# Side-chain swaps in a minibinder for a PRORP repeat region

The target is the pentacotripeptide-repeat region of a PRORP domain-containing protein from Mesangiospermae.

Target sequence: MKVCVKLRRYVAVESLFSWFRESGGSPTVVMYTTVIHNRCRDGRHREALALAWEMEQNTSCLLDLPAYRVLVKLCVALHDPERGLRYLARMKEAGFVPTSDMYGELSEATQQRGGWPSAGS

Starting minibinder, 65 residues: SDEDESEDDREFDRYVERHIRRVLRRMRRGRRPASRQEILFAAGLLNILGALSDRELRRIRRRLQ

The predicted pose of the binder on its target:
């Protein structure tokens, strides 16, 4: 079944990442982003956030466009659009152009939290 | 929605595969060789994605011993 295959894939990625770190490897942004993405797909959004925080503490990790996309989607899933907007601002400062999908997802999440006063109009 | 996430997942998998193949090309070229751990991580991810066979992964693991 497709669900069982995806669960084995998520476990395999986690095991590979754990092995890499235990063997003395210093994770790259791609490695972090891959595991964060898979944790999000597995529905483990709090664990994805914890790893995102770890990635951000790693001064050797320069976030790229796919990393920002994963982080914004994570913020939407966590119902935390303020954090997502901060990631958007950071990606623009780094020279990346946010997509319309990213803006749309954050705008929708903001309305669900009741964040913007214009929703009352 | 679910369909948009599925397309994002496919695009993300292509991004990961491109990066991993770039790491493996660095090993071949030798200018700034990838570490043993980086090569094994890259090969492991390609194997998980179905882009590298179990046989090829075992060959890489033996070569790095």

All structures and binding outcomes here are computed predictions, not measurements.

## E11D

Glu11, in the binder's first helix, forms a salt bridge with target Arg69. What happens when it is shortened to aspartate?

Predicted affinity is about the same. Asp11 has no steady contact with the target, which suggests that this bridge contributes little. The starting design remains the parent sequence, on which the next variant is built.

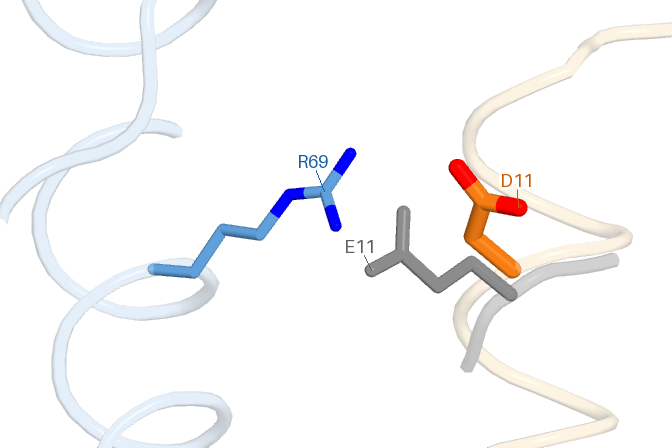
Binder swap E11D beside target Arg69, with the old side chain gray, the new one orange and the target residue blue. Throughout, dashed lines are the polar contacts of just the one model drawn; the text follows the consensus of the predictions, so the two can differ.

## D13E and F41L

Binder Asp13 pairs with target Arg9, while Phe41, in the binder's second helix, rests against target Leu16, Phe17, Phe20 and Met31. Can a longer acid and a smaller hydrophobic residue stand in for them?

The variant scores far below the parent sequence and is dropped. It cannot be placed reliably on the target. Leucine probably underfills the broad hydrophobic patch that the ring covered, though D13E may share the blame.

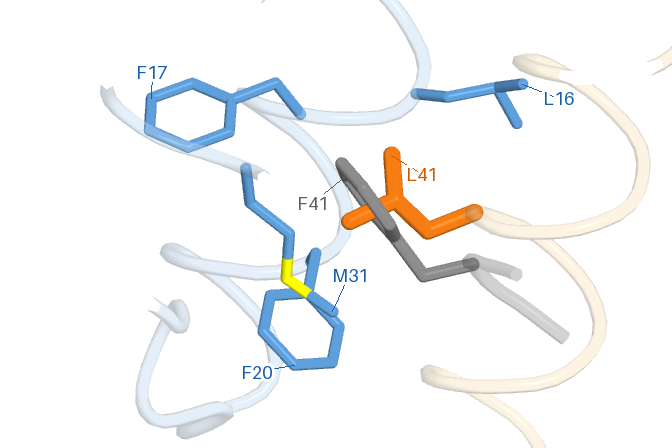
Binder swap F41L with target Leu16, Phe17, Phe20 and Met31.

## Q37Y and I48K

In the binder's second helix, Gln37 lies against target Trp19 and Phe20 and hydrogen-bonds to the backbone of Ser23. Binder Ile48 contacts target Arg9, Ala12 and Val13. How do tyrosine at 37 and lysine at 48 fare?

Predicted affinity falls sharply, and neither swap is kept. No dependable binding geometry emerges. Lysine may be unwelcome beside a positive arginine and nonpolar side chains, but its effect cannot be separated from that of the bulky tyrosine.

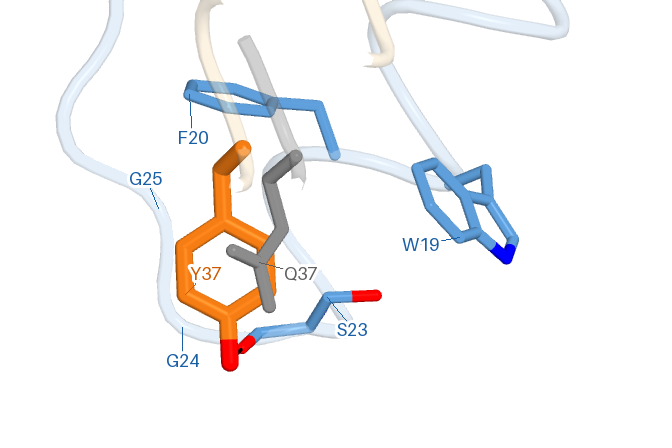
Binder swap Q37Y with target Trp19, Phe20, Ser23, Gly24 and Gly25.

## F12L and L49E

Binder Phe12, in the first helix, sits against target Thr33, Thr34 and His37, and binder Leu49, in the second, only grazes target Arg9. What follows from leucine at 12 and glutamate at 49?

The pair is expected to reduce affinity, so the parent sequence stands. The new contacts are uncertain. Losing the aromatic ring is a plausible cause, since Phe12 had the larger part in the interface, although the added charge could also matter.

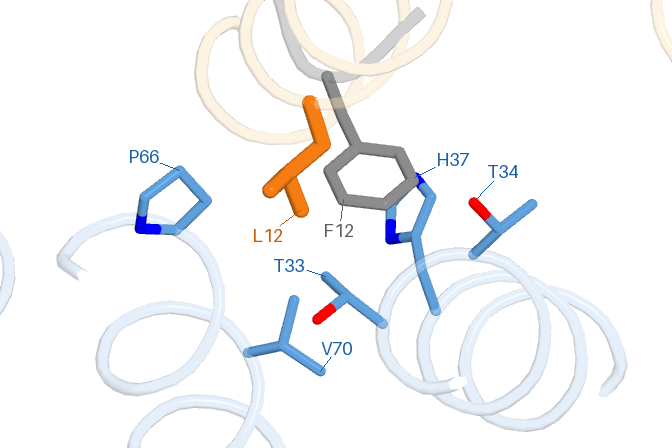
Binder swap F12L with target Thr33, Thr34, His37, Pro66 and Val70.

## I48Q

Binder Ile48 covers target Arg9, Ala12 and Val13. What does a neutral, polar glutamine do here as the only swap?

The predicted effect is negative, and isoleucine stays. The modelled complex is too uncertain to show contacts. The side chains of target Ala12 and Val13 offer an amide no hydrogen bonds, so this site probably prefers a nonpolar partner.

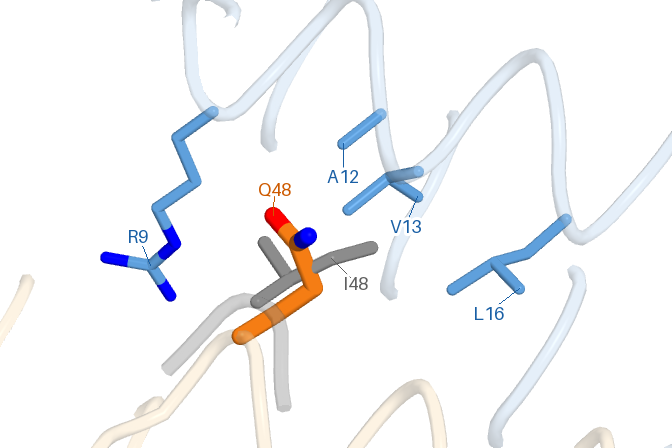
Binder swap I48Q with target Arg9, Ala12, Val13 and Leu16.

## V16A and I48Y

Binder Val16, in the first helix, lightly brushes target Thr34. What if it shrinks to alanine while binder Ile48, on target Arg9, Ala12 and Val13, grows to tyrosine?

This variant scores below the parent sequence and is set aside. Its position on the target is unresolved. Tyrosine may be too large or too polar for a site that suits isoleucine, and trimming Val16 could also loosen the packing.

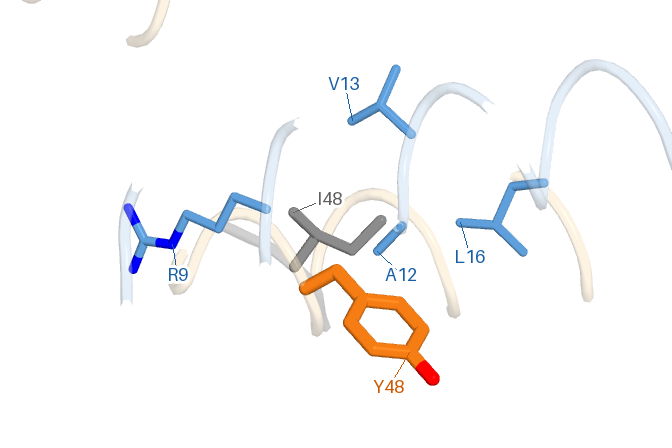
Binder swap I48Y with target Arg9, Ala12, Val13 and Leu16.

## S6D

Ser6, early in the binder's first helix, makes no lasting contact with the target. Does an aspartate there make a difference?

Predicted affinity rises, and S6D joins the parent sequence. Asp6 has no steady partner in this model either, so direct contacts do not explain the gain. One possibility is longer-range attraction to the target's basic residues.

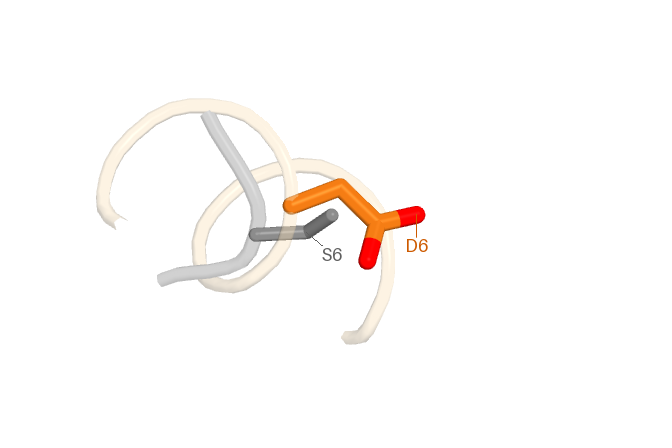
Binder swap S6D, with no target residue close enough to draw.

## Q37H

Binder Gln37 touches target Trp19 and Phe20 and makes a hydrogen bond to the Ser23 backbone. How does histidine compare?

It scores about level with the parent sequence, which keeps glutamine. The histidine lies against all three target residues without the hydrogen bond. Either that bond is worth little or the ring's packing makes up for it.

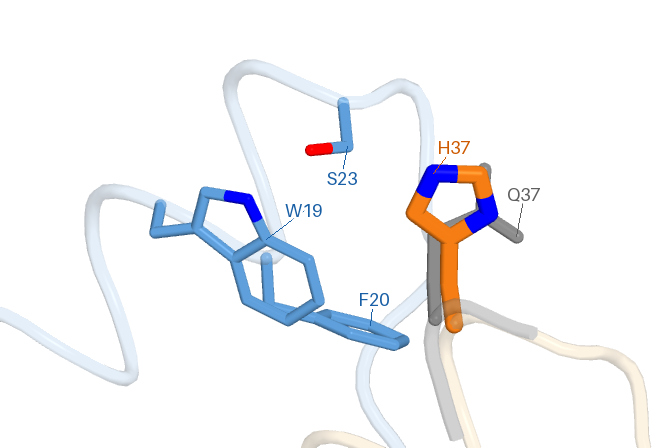
Binder swap Q37H with target Trp19, Phe20 and Ser23.

## D9S and L45T

Binder Asp9, in the first helix, hydrogen-bonds to target His37 and forms a salt bridge with target Arg41. Binder Leu45, in the second, now only skims target Val13 and Leu16. What is the effect of serine at 9 and threonine at 45?

Together they are expected to hurt badly, and both are discarded. The prediction settles on no reliable arrangement. Serine cannot replace the charge pairing, a likely cost, but threonine is more polar than leucine and less suited to a helix, so either swap could be responsible.

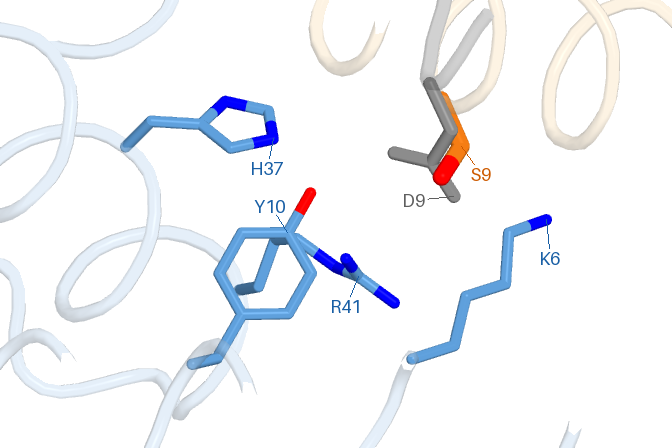
Binder swap D9S with target Lys6, Tyr10, His37 and Arg41.

## E11D and Y15R

Binder Glu11 pairs with target Arg69. One turn along, binder Tyr15 lies against target Val30, Asp64 and Pro66 and hydrogen-bonds to Asp64. What happens with aspartate at 11 and arginine at 15?

Predicted affinity falls, leaving the parent sequence unchanged. Asp11 loses the salt bridge, and Arg15 ends up near the like charge of target Arg69. Because E11D alone made little difference earlier, Y15R is the likelier cause, through repulsion and the loss of tyrosine's contacts.

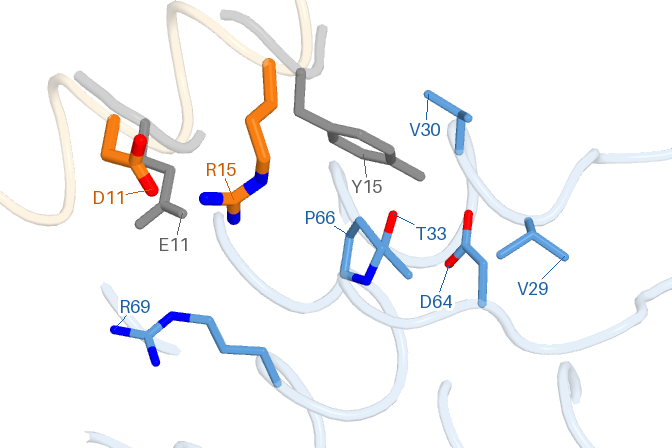
Binder swaps Y15R and E11D with target residues including Val30, Asp64, Pro66 and Arg69.

## F12T

The ring of binder Phe12 spans target Thr33, Thr34 and His37. How does a small, polar threonine do among these polar neighbours?

The swap is expected to reduce affinity and is not kept. Thr12 retains only the contact with target His37. Along with the earlier leucine variant, this suggests that the site rewards a large ring able to reach the target's threonines as well.

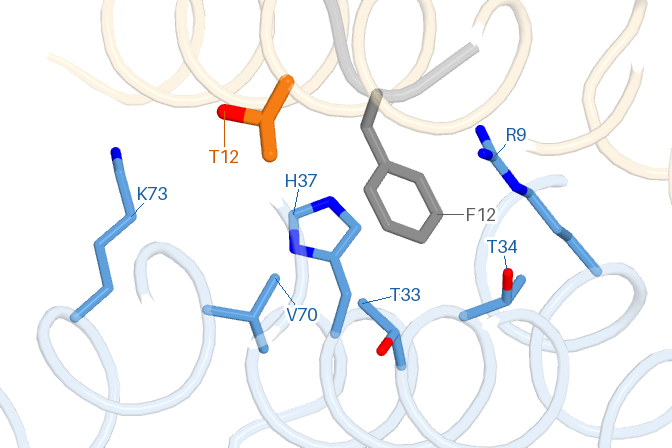
Binder swap F12T with target residues including Thr33, Thr34, His37 and Val70.

## D13N and Q37L

Binder Asp13 bridges to target Arg9, and binder Gln37 meets target Trp19, Phe20 and the backbone of Ser23. What comes of neutralizing the first to asparagine and changing the second to leucine?

The variant scores above the parent sequence and replaces it. Asn13 hardly reaches target Arg9, Leu37 nestles against target Trp19, Phe20 and Ser23, and binder Glu38 loses its packing against target Phe20. A nonpolar residue may suit the aromatic surface better than an amide, although neither swap is tested alone.

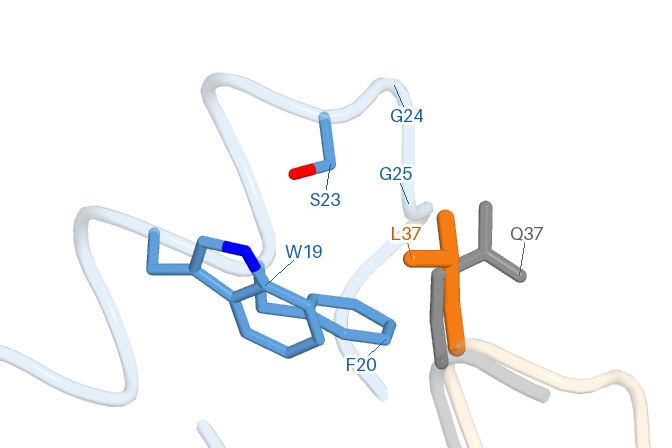
Binder swap Q37L with target Trp19, Phe20, Ser23, Gly24 and Gly25.

## E38D and F41H

Binder Glu38 is in marginal contact with target Phe20, while binder Phe41 covers target Leu16, Phe17, Phe20 and Met31. How do a shorter acid at 38 and a histidine ring at 41 perform?

The predicted effect is strongly negative, and the pair is dropped. No trustworthy contacts can be read from the model. Histidine is probably too small and polar for this patch. Both variants that replace Phe41 fare very poorly, which points to that residue, though each carries a second swap.

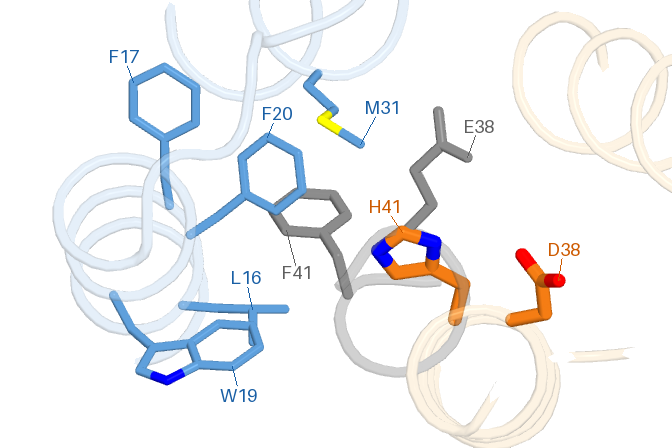
Binder swaps F41H and E38D, laid onto the earlier design's pose, with target Leu16, Phe17, Trp19, Phe20 and Met31.

## R31E and L40E

Arg31, in the binder's loop, has no regular target partner, and Leu40, in its second helix, leans on target Trp19. What if both become glutamate?

The pair is expected to enhance affinity and is carried forward. Glu31 still has no steady contact, and Glu40 stays against target Trp19. Binder Glu38 regains its packing with target Phe20, while binder Leu45 loses contact with target Thr34. These shifts give no clear explanation. A more negative binder may better complement the target's basic residues, but neither swap can be credited separately.

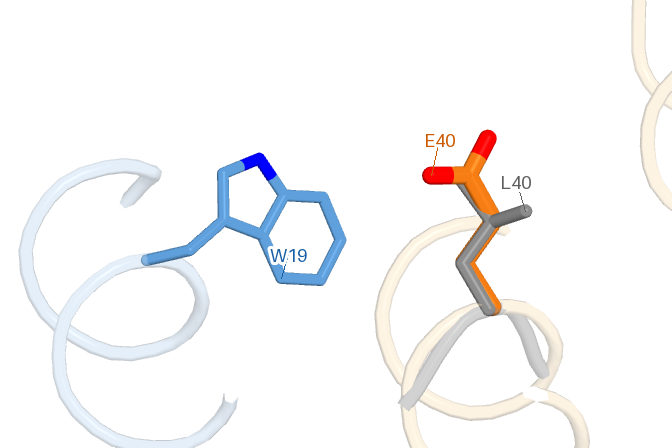
Binder swap L40E with target Trp19.

## D6S

In the current parent sequence, binder Asp6 forms salt bridges with target Lys6 and Arg41. What does returning it to serine do?

Predicted affinity falls steeply, so aspartate stays. Ser6 holds no steady contact, and binder Glu5 loses its backbone hydrogen bond to target Arg41, although binder Leu45 regains target Thr34. The acid appears to fasten the start of the first helix to a basic patch, a role not visible when it was introduced.

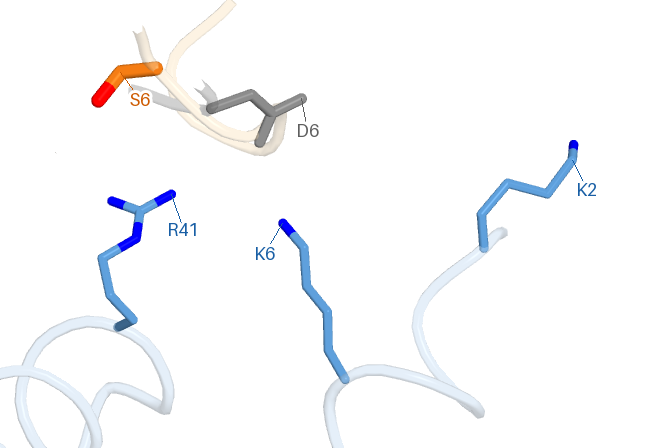
Binder swap D6S with target Lys2, Lys6 and Arg41.

## G44R

Gly44, in the binder's second helix, just reaches target Leu16. What is the result of putting a long arginine there?

Predicted affinity is essentially unchanged, and glycine is retained. Arg44 lies against target Leu16, so there seems to be room for it. The extra packing may be offset by the cost of holding a flexible, charged side chain near a nonpolar surface.

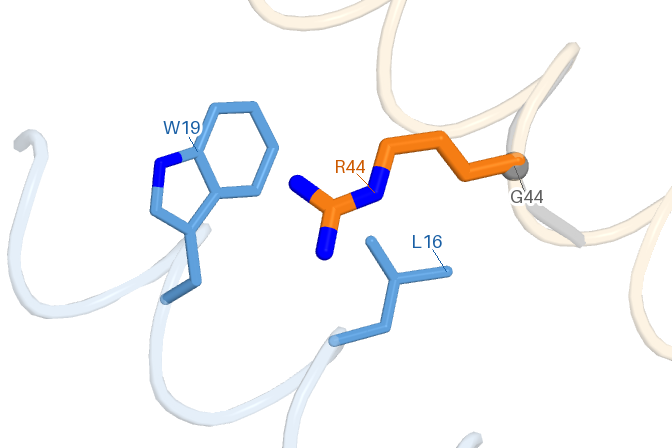
Binder swap G44R with target Leu16 and Trp19.

## The final design and what the target favors

The best design carries S6D, D13N, R31E, Q37L and L40E. It scores far above the starting design, and its interface is predicted with confidence.

Final sequence: SDEDEDEDDREFNRYVERHIRRVLRRMRRGERPASRLEIEFAAGLLNILGALSDRELRRIRRRLQ

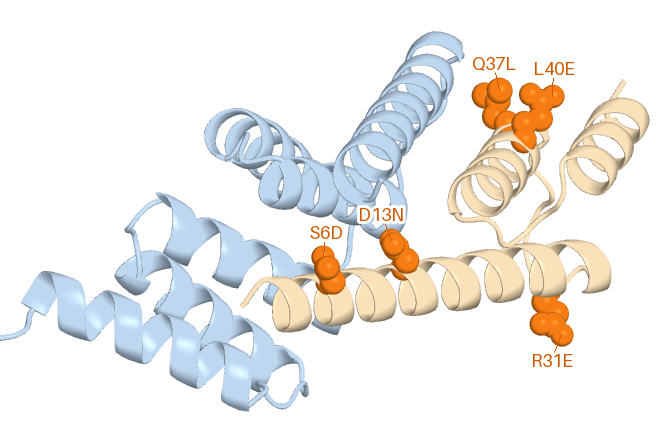
The whole final complex, with the target pale blue, the binder pale orange and the side chains that differ from the start as orange spheres.

Early in the binder's first helix, the predictions favor acids facing the target's basic residues. Asp6, paired with target Lys6 and Arg41, has the clearest support. Binder Glu5 and Asp9 also engage target Arg41, and binder Asp8 pairs with target Arg69, whereas the salt bridges from binder positions 11 and 13 appear dispensable. Further along, aromatic residues are favored: binder Phe12 against target Thr33, Thr34, His37 and Val70, and binder Tyr15 against target Val30 and Pro66, with a hydrogen bond to Asp64.

On the second helix, the predictions favor well-fitted hydrophobic side chains. Binder Phe41 covers target Leu16, Phe17, Phe20 and Met31, and binder Ile48 sits on target Arg9, Ala12, Val13 and Leu16. The edge near target Trp19 is more tolerant, accepting histidine or leucine at binder position 37 and glutamate at 40.

The modelled results argue against smaller or more polar residues at binder positions 12 and 41, polar or bulky ones at 48, and removing the acid at 6 or, less certainly, at 9. They also discourage positive charges beside target Arg69 and possibly Arg9.